Tuning a minibinder against a bacterial S4 domain protein

The target is a bacterial RNA-binding S4 domain-containing protein, possibly just one domain of it. Its binding site combines an exposed strand edge, the end of a helix and nearby loops.

Target sequence: MNSVEHREIRLDQFLKVEGLVGTGGQAKLLIQAGEVLVNGQIETRRRRKLDPGDVVQWGVVRVVVAAPLEGTENRP

Starting binder, 89 residues: QEKYFERIINYQLNGYRYTIYITVPINTEFLDLAYYQLKEIEKNFKKKLKKLSSKDSKERKKALIFVIKELKKTIKEIDKLRKERKKLQ

Backbone model:
Amino acid sequence: MNSVEHREIRLDQFLKVEGLVGTGGQAKLLIQAGEVLVNGQIETRRRRKLDPGDVVQWGVVRVVVAAPLEGTENRP
Amino acid sequence: QEKYFERIINYQLNGYRYTIYITVPINTEFLDLAYYQLKEIEKNFKKKLKKLSSKDSKERKKALIFVIKELKKTIKEIDKLRKERKKLQ
Repeated sequence: MNSVEHREIRLDQFLKVEGLVGTGGQAKLLIQAGEVLVNGQIETRRRRKLDPGDVVQWGVVRVVVAAPLEGTENRP
Repeated sequence: QEKYFERIINYQLNGYRYTIYITVPINTEFLDLAYYQLKEIEKNFKKKLKKLSSKDSKERKKALIFVIKELKKTIKEIDKLRKERKKLQ
């Protein structure tokens, strides 16, 4: 069984999936240039694994890594 | 000024809650960064919307439309602040 329910997302994938950048190449350049913060600290490893609740910041934008909605076990 | 422009955009997509925080020191060069960064983000969300199929929920489509609308409003407000800053320079 794969880890679909425990979604592991790398920093570069996150930037692209969340629309902060348009391409993986753009994500790589920004991360490796030290332009991206994770939980307030510069992160230059594009493959940094993110956990739910981590805060990713680039420029004027901060995005919280998604967590499942509370009450997902109580589906209407 | 010592004030900040702040915007929070909350949306739900694929069963997850997402929060975008936008914080820009007013009367700084970050207004330009904000303008161009947010326009790129708006473009990327429009791509997400176009990739949704007819099988995707209408709630997902509405969420993306909402985020795009909020980004457009924010970009317009940032652009106004940029222009006001130029007059003070």

The binder's second strand pairs with target residues Val60 to Val64, while its first helix reaches target Trp58 and the stretch from Val17 to Val21. Each round mutates the baseline, the best binder so far, and mutations are carried forward only where stated. Nothing is measured in a lab: the structures are computed, and each effect is judged from the predicted interface.

Problem: What do p.Gln12Met, p.Arg17Phe and p.Lys48His do together?

Solution: They are predicted to weaken binding greatly. Originally, binder Gln12 rests on target Leu69, Arg17 grazes the same loop, and Lys48 hydrogen-bonds to the backbone of target Val17. The variant cannot be placed reliably, so the cause stays open.

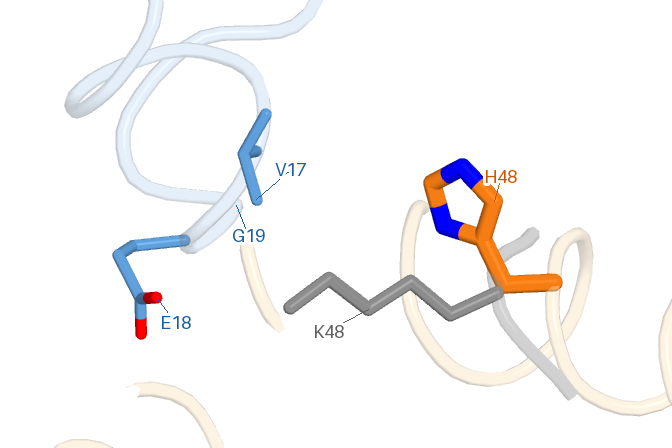
Binder p.Lys48His, overlaid on the earlier pose, with the old side chain gray, the new one orange and target Val17, Glu18 and Gly19 blue. Here and below, any dashes link polar atoms that lie close in one sampled model; the discussion ignores those that don't recur across predictions.

Problem: How does p.Phe45Trp, in the first helix, fare?

Solution: It is predicted to strengthen binding and joins the baseline. Phenylalanine only brushes target Glu18, whereas tryptophan hydrogen-bonds to its backbone. The ring NH, which phenylalanine lacks, probably explains the gain.

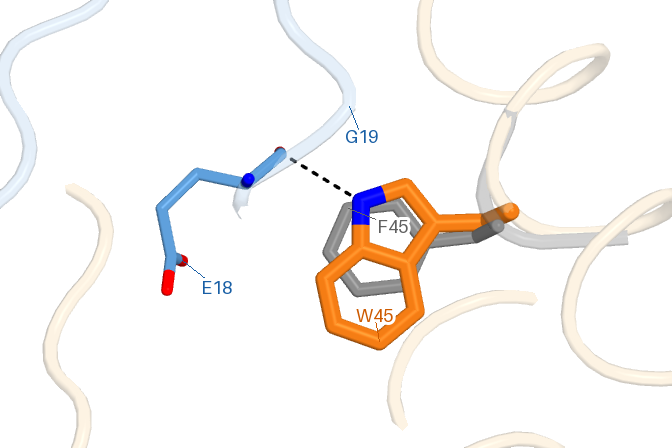
Binder p.Phe45Trp beside target Glu18 and Gly19.

Problem: What follows from p.Ile20Asp and p.Tyr21Met in the pairing strand?

Solution: The pair is predicted to weaken binding. Binder Asp20 still meets target Val63 but brings a negative charge near target Glu18. Binder Met21 retains the backbone bond to target Arg62 and loses contact with target Val64. Charge repulsion is a plausible cause, though neither mutation is tested alone.

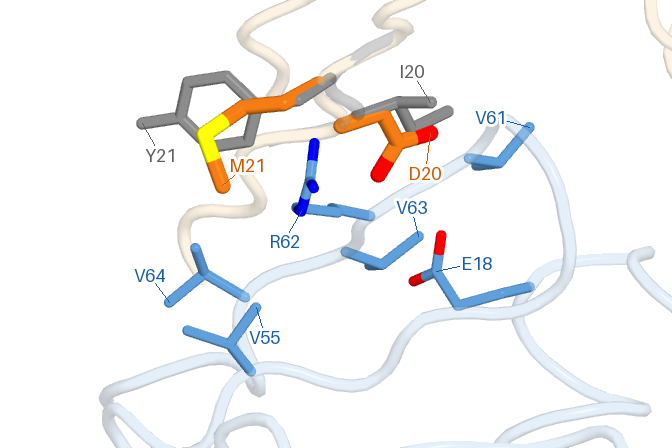
Binder p.Ile20Asp and p.Tyr21Met with target Glu18, Arg62, Val63 and Val64.

Problem: What does p.Leu38Tyr do in the first helix?

Solution: It is predicted to weaken binding sharply. Tyrosine presses on target Val61, which leucine hardly reaches, but target Val60 loses its backbone bond to binder Thr23 and its contact with binder Ala34. The larger ring may wedge the strands apart.

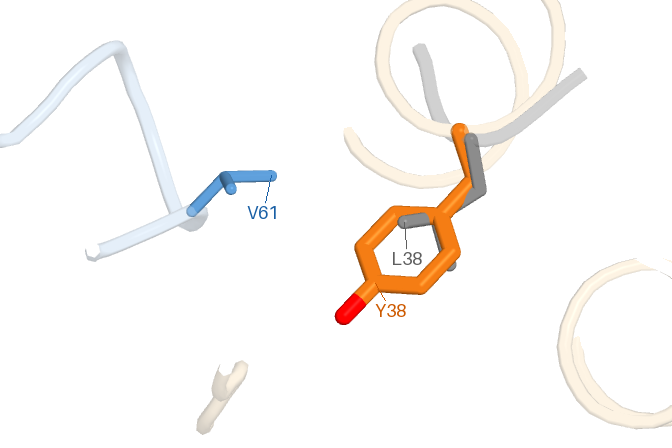
Binder p.Leu38Tyr beside target Val61.

Problem: What about p.Thr23Tyr with p.Gln37Met?

Solution: This round is predicted to weaken binding greatly. Binder position 23 keeps its backbone bond to target Val60. In the helix, Met37 lies against target Trp58, Gly59 and Val60 but cannot reproduce glutamine's hydrogen bonds to that backbone, a likely contributor to the loss.

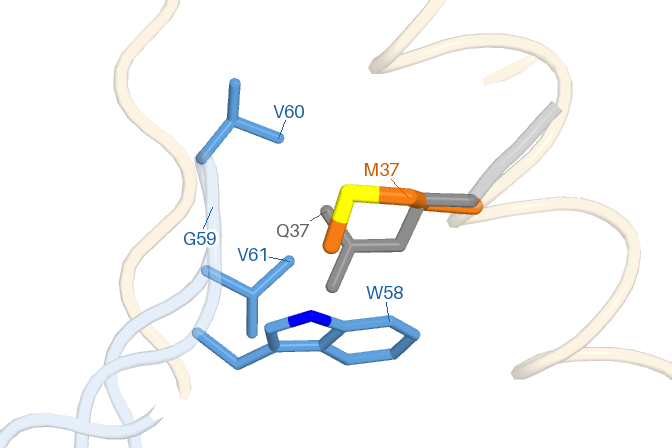
Binder p.Gln37Met with target Trp58 through Val61.

Problem: How does the pairing strand take p.Ile22Phe?

Solution: The mutation is predicted to weaken binding. Isoleucine skims target Val60 and Val61, while phenylalanine sits firmly on Val61. That added contact does not explain the decline.

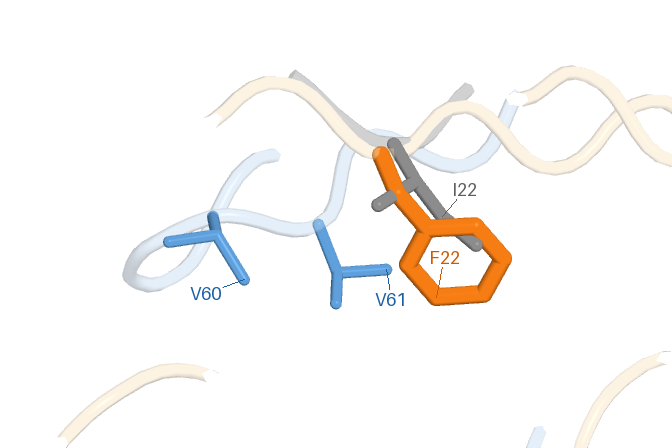
Binder p.Ile22Phe beside target Val60 and Val61.

Problem: What comes of combining p.Tyr21Val, p.Leu38Glu and p.Asn44Tyr?

Solution: They are predicted to weaken binding severely, and no dependable pose emerges. In the baseline, Tyr21 contacts target Arg62 and Val64, Leu38 lies near target Val61, and Asn44 hydrogen-bonds to the backbone of target Gly19 and Val21. Removing that amide or putting a charge near valine could each hurt.

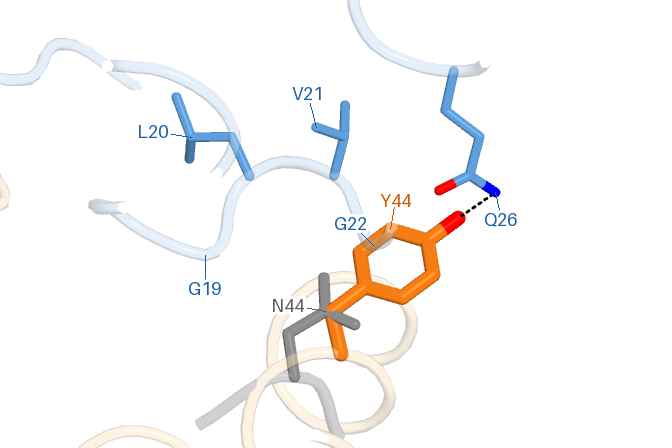
Binder p.Asn44Tyr with target Gly19 through Gly22.

Problem: What happens with p.Tyr21Ile and p.Ser53Lys?

Solution: Together they are predicted to strengthen binding, and both are kept. Binder Ile21 preserves the backbone bond and packing with target Arg62 while giving up target Val64. Binder loop position 53 has no lasting contact before or after. A salt bridge appears between binder Glu6 and target Arg62, which may account for the gain, but neither mutation can take sole credit.

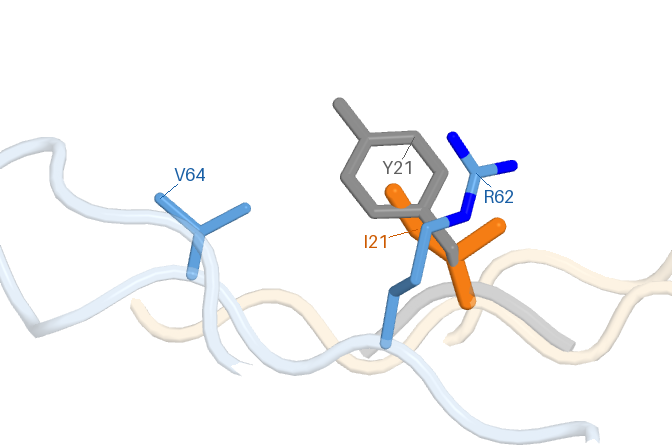
Binder p.Tyr21Ile beside target Arg62 and Val64.

Problem: What is the effect of p.Val24Ile in the pairing strand?

Solution: It is predicted to weaken binding. Both side chains rest on target Val60, so the contacts offer no explanation, though space for another carbon may be limited.

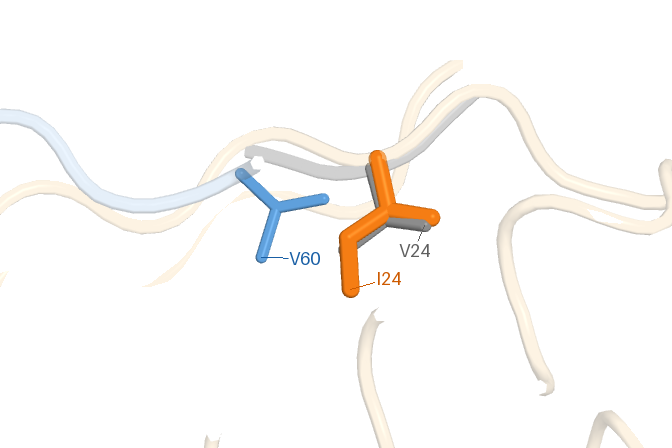
Binder p.Val24Ile beside target Val60.

Problem: How does p.Tyr16Met fare at that strand's other end?

Solution: Predicted binding is essentially unchanged, and the baseline stays. Methionine covers target Ala66, Ala67 and Pro68 as tyrosine does, suggesting that an aromatic ring is optional here.

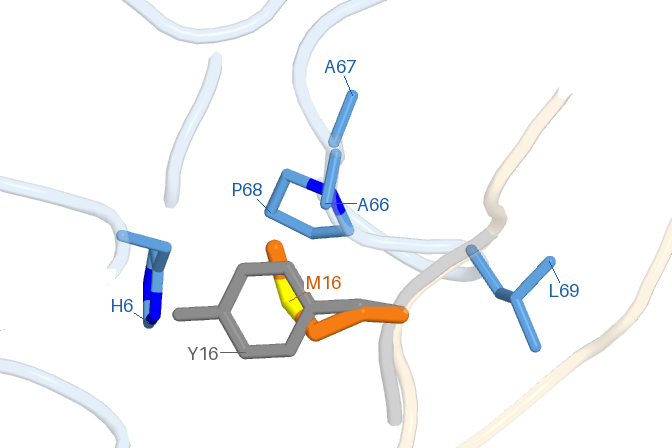
Binder p.Tyr16Met with target Ala66, Ala67 and Pro68.

Problem: What does p.Thr19Pro do in mid-strand?

Solution: Proline is predicted to weaken binding. It retains packing and a backbone bond with target Val64, but binder Arg17 loses its backbone bond to target Ala67. With a constrained ring and no backbone NH, proline probably distorts the strand.

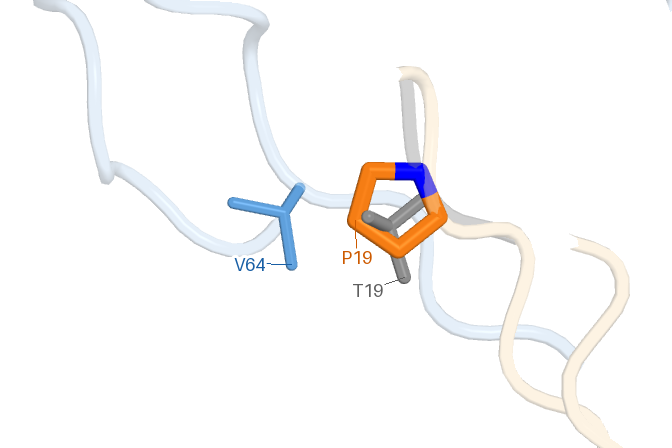
Binder p.Thr19Pro beside target Val64.

Problem: How do p.Glu6Asp, p.Gly15Tyr and p.Tyr16Thr perform?

Solution: The trio is predicted to weaken binding. The shorter Asp6 loses the salt bridge to target Arg62, and Thr16 keeps target Ala66 but lets go of Ala67 and Pro68. Binder loop position 15 holds its backbone bond to target Leu69, while Arg17 loses its bond to target Ala67. Any of these losses could contribute.

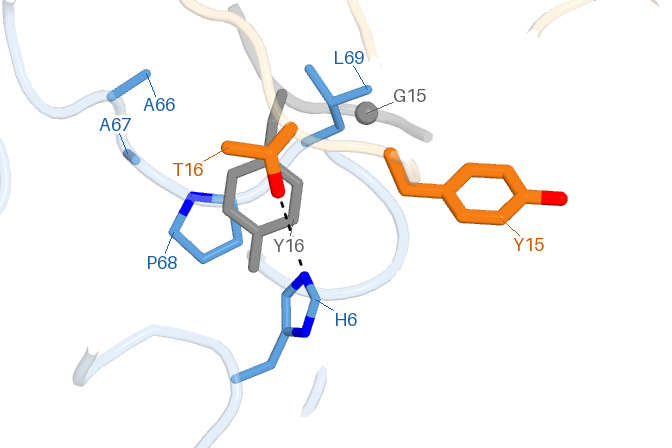
Binder p.Gly15Tyr and p.Tyr16Thr with target Ala66 through Leu69.

Problem: What follows from p.Leu33Phe in the first helix?

Solution: It is predicted to strengthen binding and enters the baseline. Leucine scarcely reaches target Gly59 and Val60, whereas phenylalanine settles against both. Glycine has no side chain, so this turn probably offers an open surface for a flat ring.

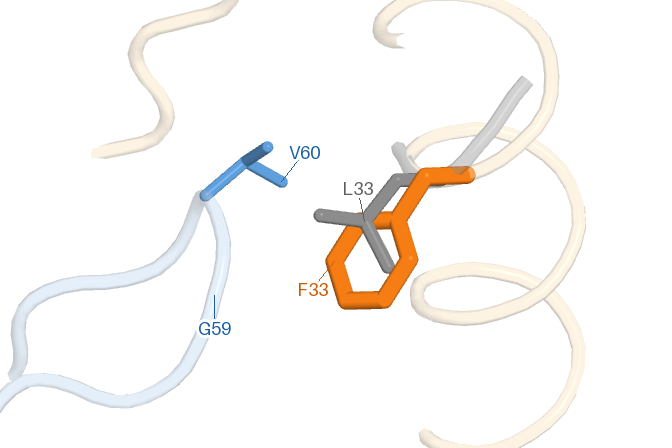
Binder p.Leu33Phe beside target Gly59 and Val60.

Problem: What about p.Val24Ala?

Solution: Predicted binding holds roughly steady, and valine stays. Alanine still contacts target Val60, though binder Trp45 loses its packing against target Glu18. This position seems to tolerate shrinking better than growing.

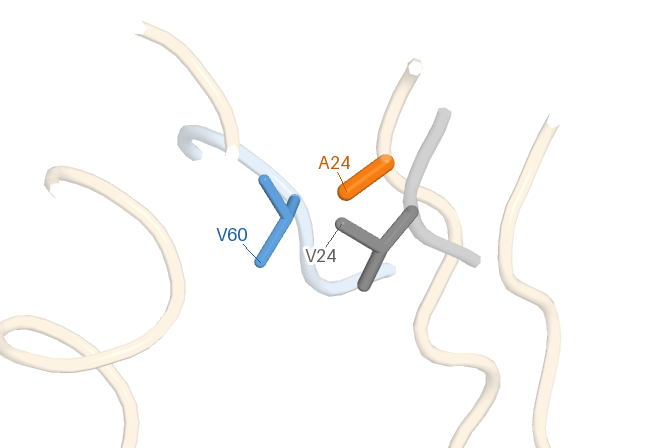
Binder p.Val24Ala beside target Val60.

Problem: How does the first strand take p.Gln12Glu?

Solution: Binding is predicted to remain about the same, so the baseline stands. The similarly shaped glutamate leans on target Leu69 as glutamine does, and its charge appears to matter little.

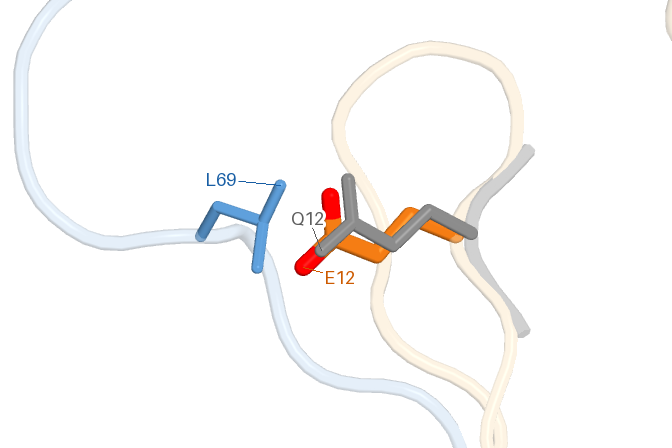
Binder p.Gln12Glu beside target Leu69.

Problem: What do p.Arg17Pro and p.Tyr18Ile do to the pairing strand?

Solution: They are predicted to weaken binding. Binder Pro17 touches target Ala66 but lacks arginine's backbone bond to target Ala67 and its contact with Leu69. Binder Ile18 leaves target Ala66 and only grazes Glu18. Binder Gly15 also loses its backbone bond to target Leu69, suggesting that this end of the pairing frays.

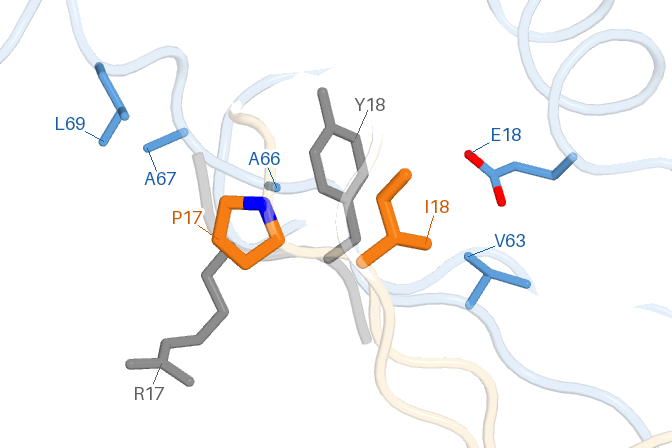
Binder p.Arg17Pro and p.Tyr18Ile with target Glu18, Ala66, Ala67 and Leu69.

Problem: What is the effect of p.Lys48Met in the first helix?

Solution: Little change in binding is predicted, and lysine stays. Methionine gives up the hydrogen bond to the backbone of target Val17 and merely brushes Val17 and Gly19, so that bond seems dispensable.

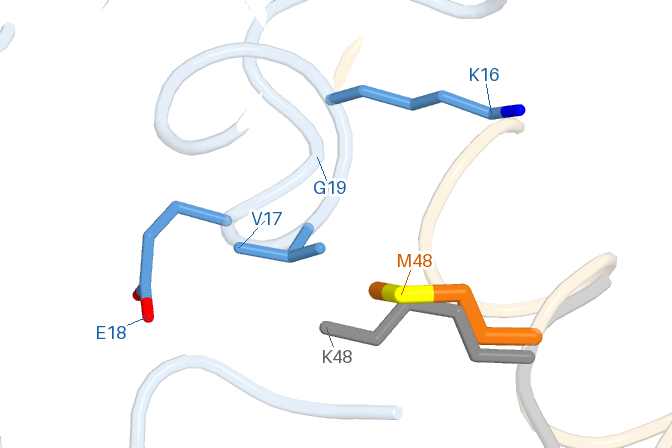
Binder p.Lys48Met with target Lys16 through Gly19.

Problem: What happens with p.Gly15Val, p.Ile21Asp and p.Lys48Trp?

Solution: The combination is predicted to weaken binding greatly. In the baseline, these positions hydrogen-bond to target Leu69, Arg62 and Val17, respectively. Aspartate generally suits strands poorly, but the variant's placement is too uncertain to identify a cause.

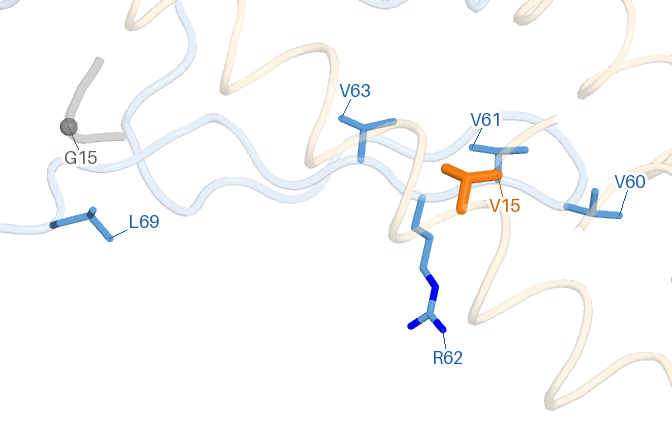
Binder p.Gly15Val, overlaid on the earlier pose, with target Leu69 and Val60 through Val63.

Problem: How do p.Gln12Leu, p.Ser54Lys and p.Arg85Glu fare?

Solution: They are predicted to strengthen binding, and all are kept. Leucine takes over glutamine's contact with target Leu69, plausibly a better hydrophobic match, while binder Trp45 loses its packing against target Glu18. Binder positions 54, in a loop, and 85, in the second helix, make no persistent target contact either way. The individual contributions remain unresolved.

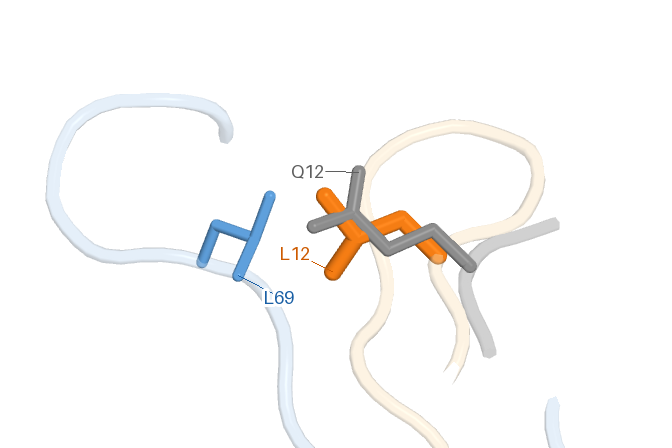
Binder p.Gln12Leu beside target Leu69.

The best design carries p.Gln12Leu, p.Tyr21Ile, p.Leu33Phe, p.Phe45Trp, p.Ser53Lys, p.Ser54Lys and p.Arg85Glu. Its interface is confidently modelled, and it is predicted to bind far better than the start.

Final binder: QEKYFERIINYLLNGYRYTIIITVPINTEFLDFAYYQLKEIEKNWKKKLKKLKKKDSKERKKALIFVIKELKKTIKEIDKLRKEEKKLQ

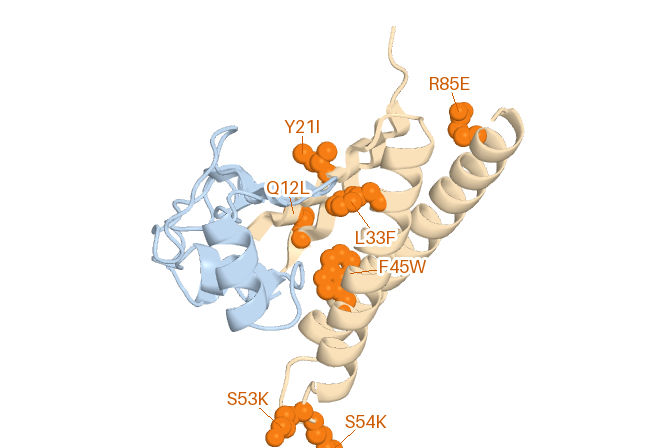
The final complex, with the target pale blue, the binder pale orange and the mutated side chains as orange spheres.

The predictions favor a binder that pairs backbone to backbone with the target, using positions 15, 17, 19, 21 and 23 against target Leu69, Ala67, Val64, Arg62 and Val60. Around that pairing, they favor a hydrophobic residue at 20 against target Val63, isoleucine at 21 with Glu6 reaching target Arg62, and tyrosine or methionine at 16 over target Ala66 to Pro68. Leucine at 12 appears to suit target Leu69.

In the binder's helix, the clearest predicted gains come from phenylalanine at 33 over target Gly59 and Val60, and tryptophan at 45 bonding to the backbone of target Glu18. Binder Ile41 covers target Leu20, and the amides of Gln37 and Asn44 look worth keeping for their bonds to the target backbone, although both are changed only in combinations.

The predictions argue against proline in the pairing strand, extra bulk at binder positions 22, 24 and 38 and, less certainly, acidic side chains at 20, 21 and 38.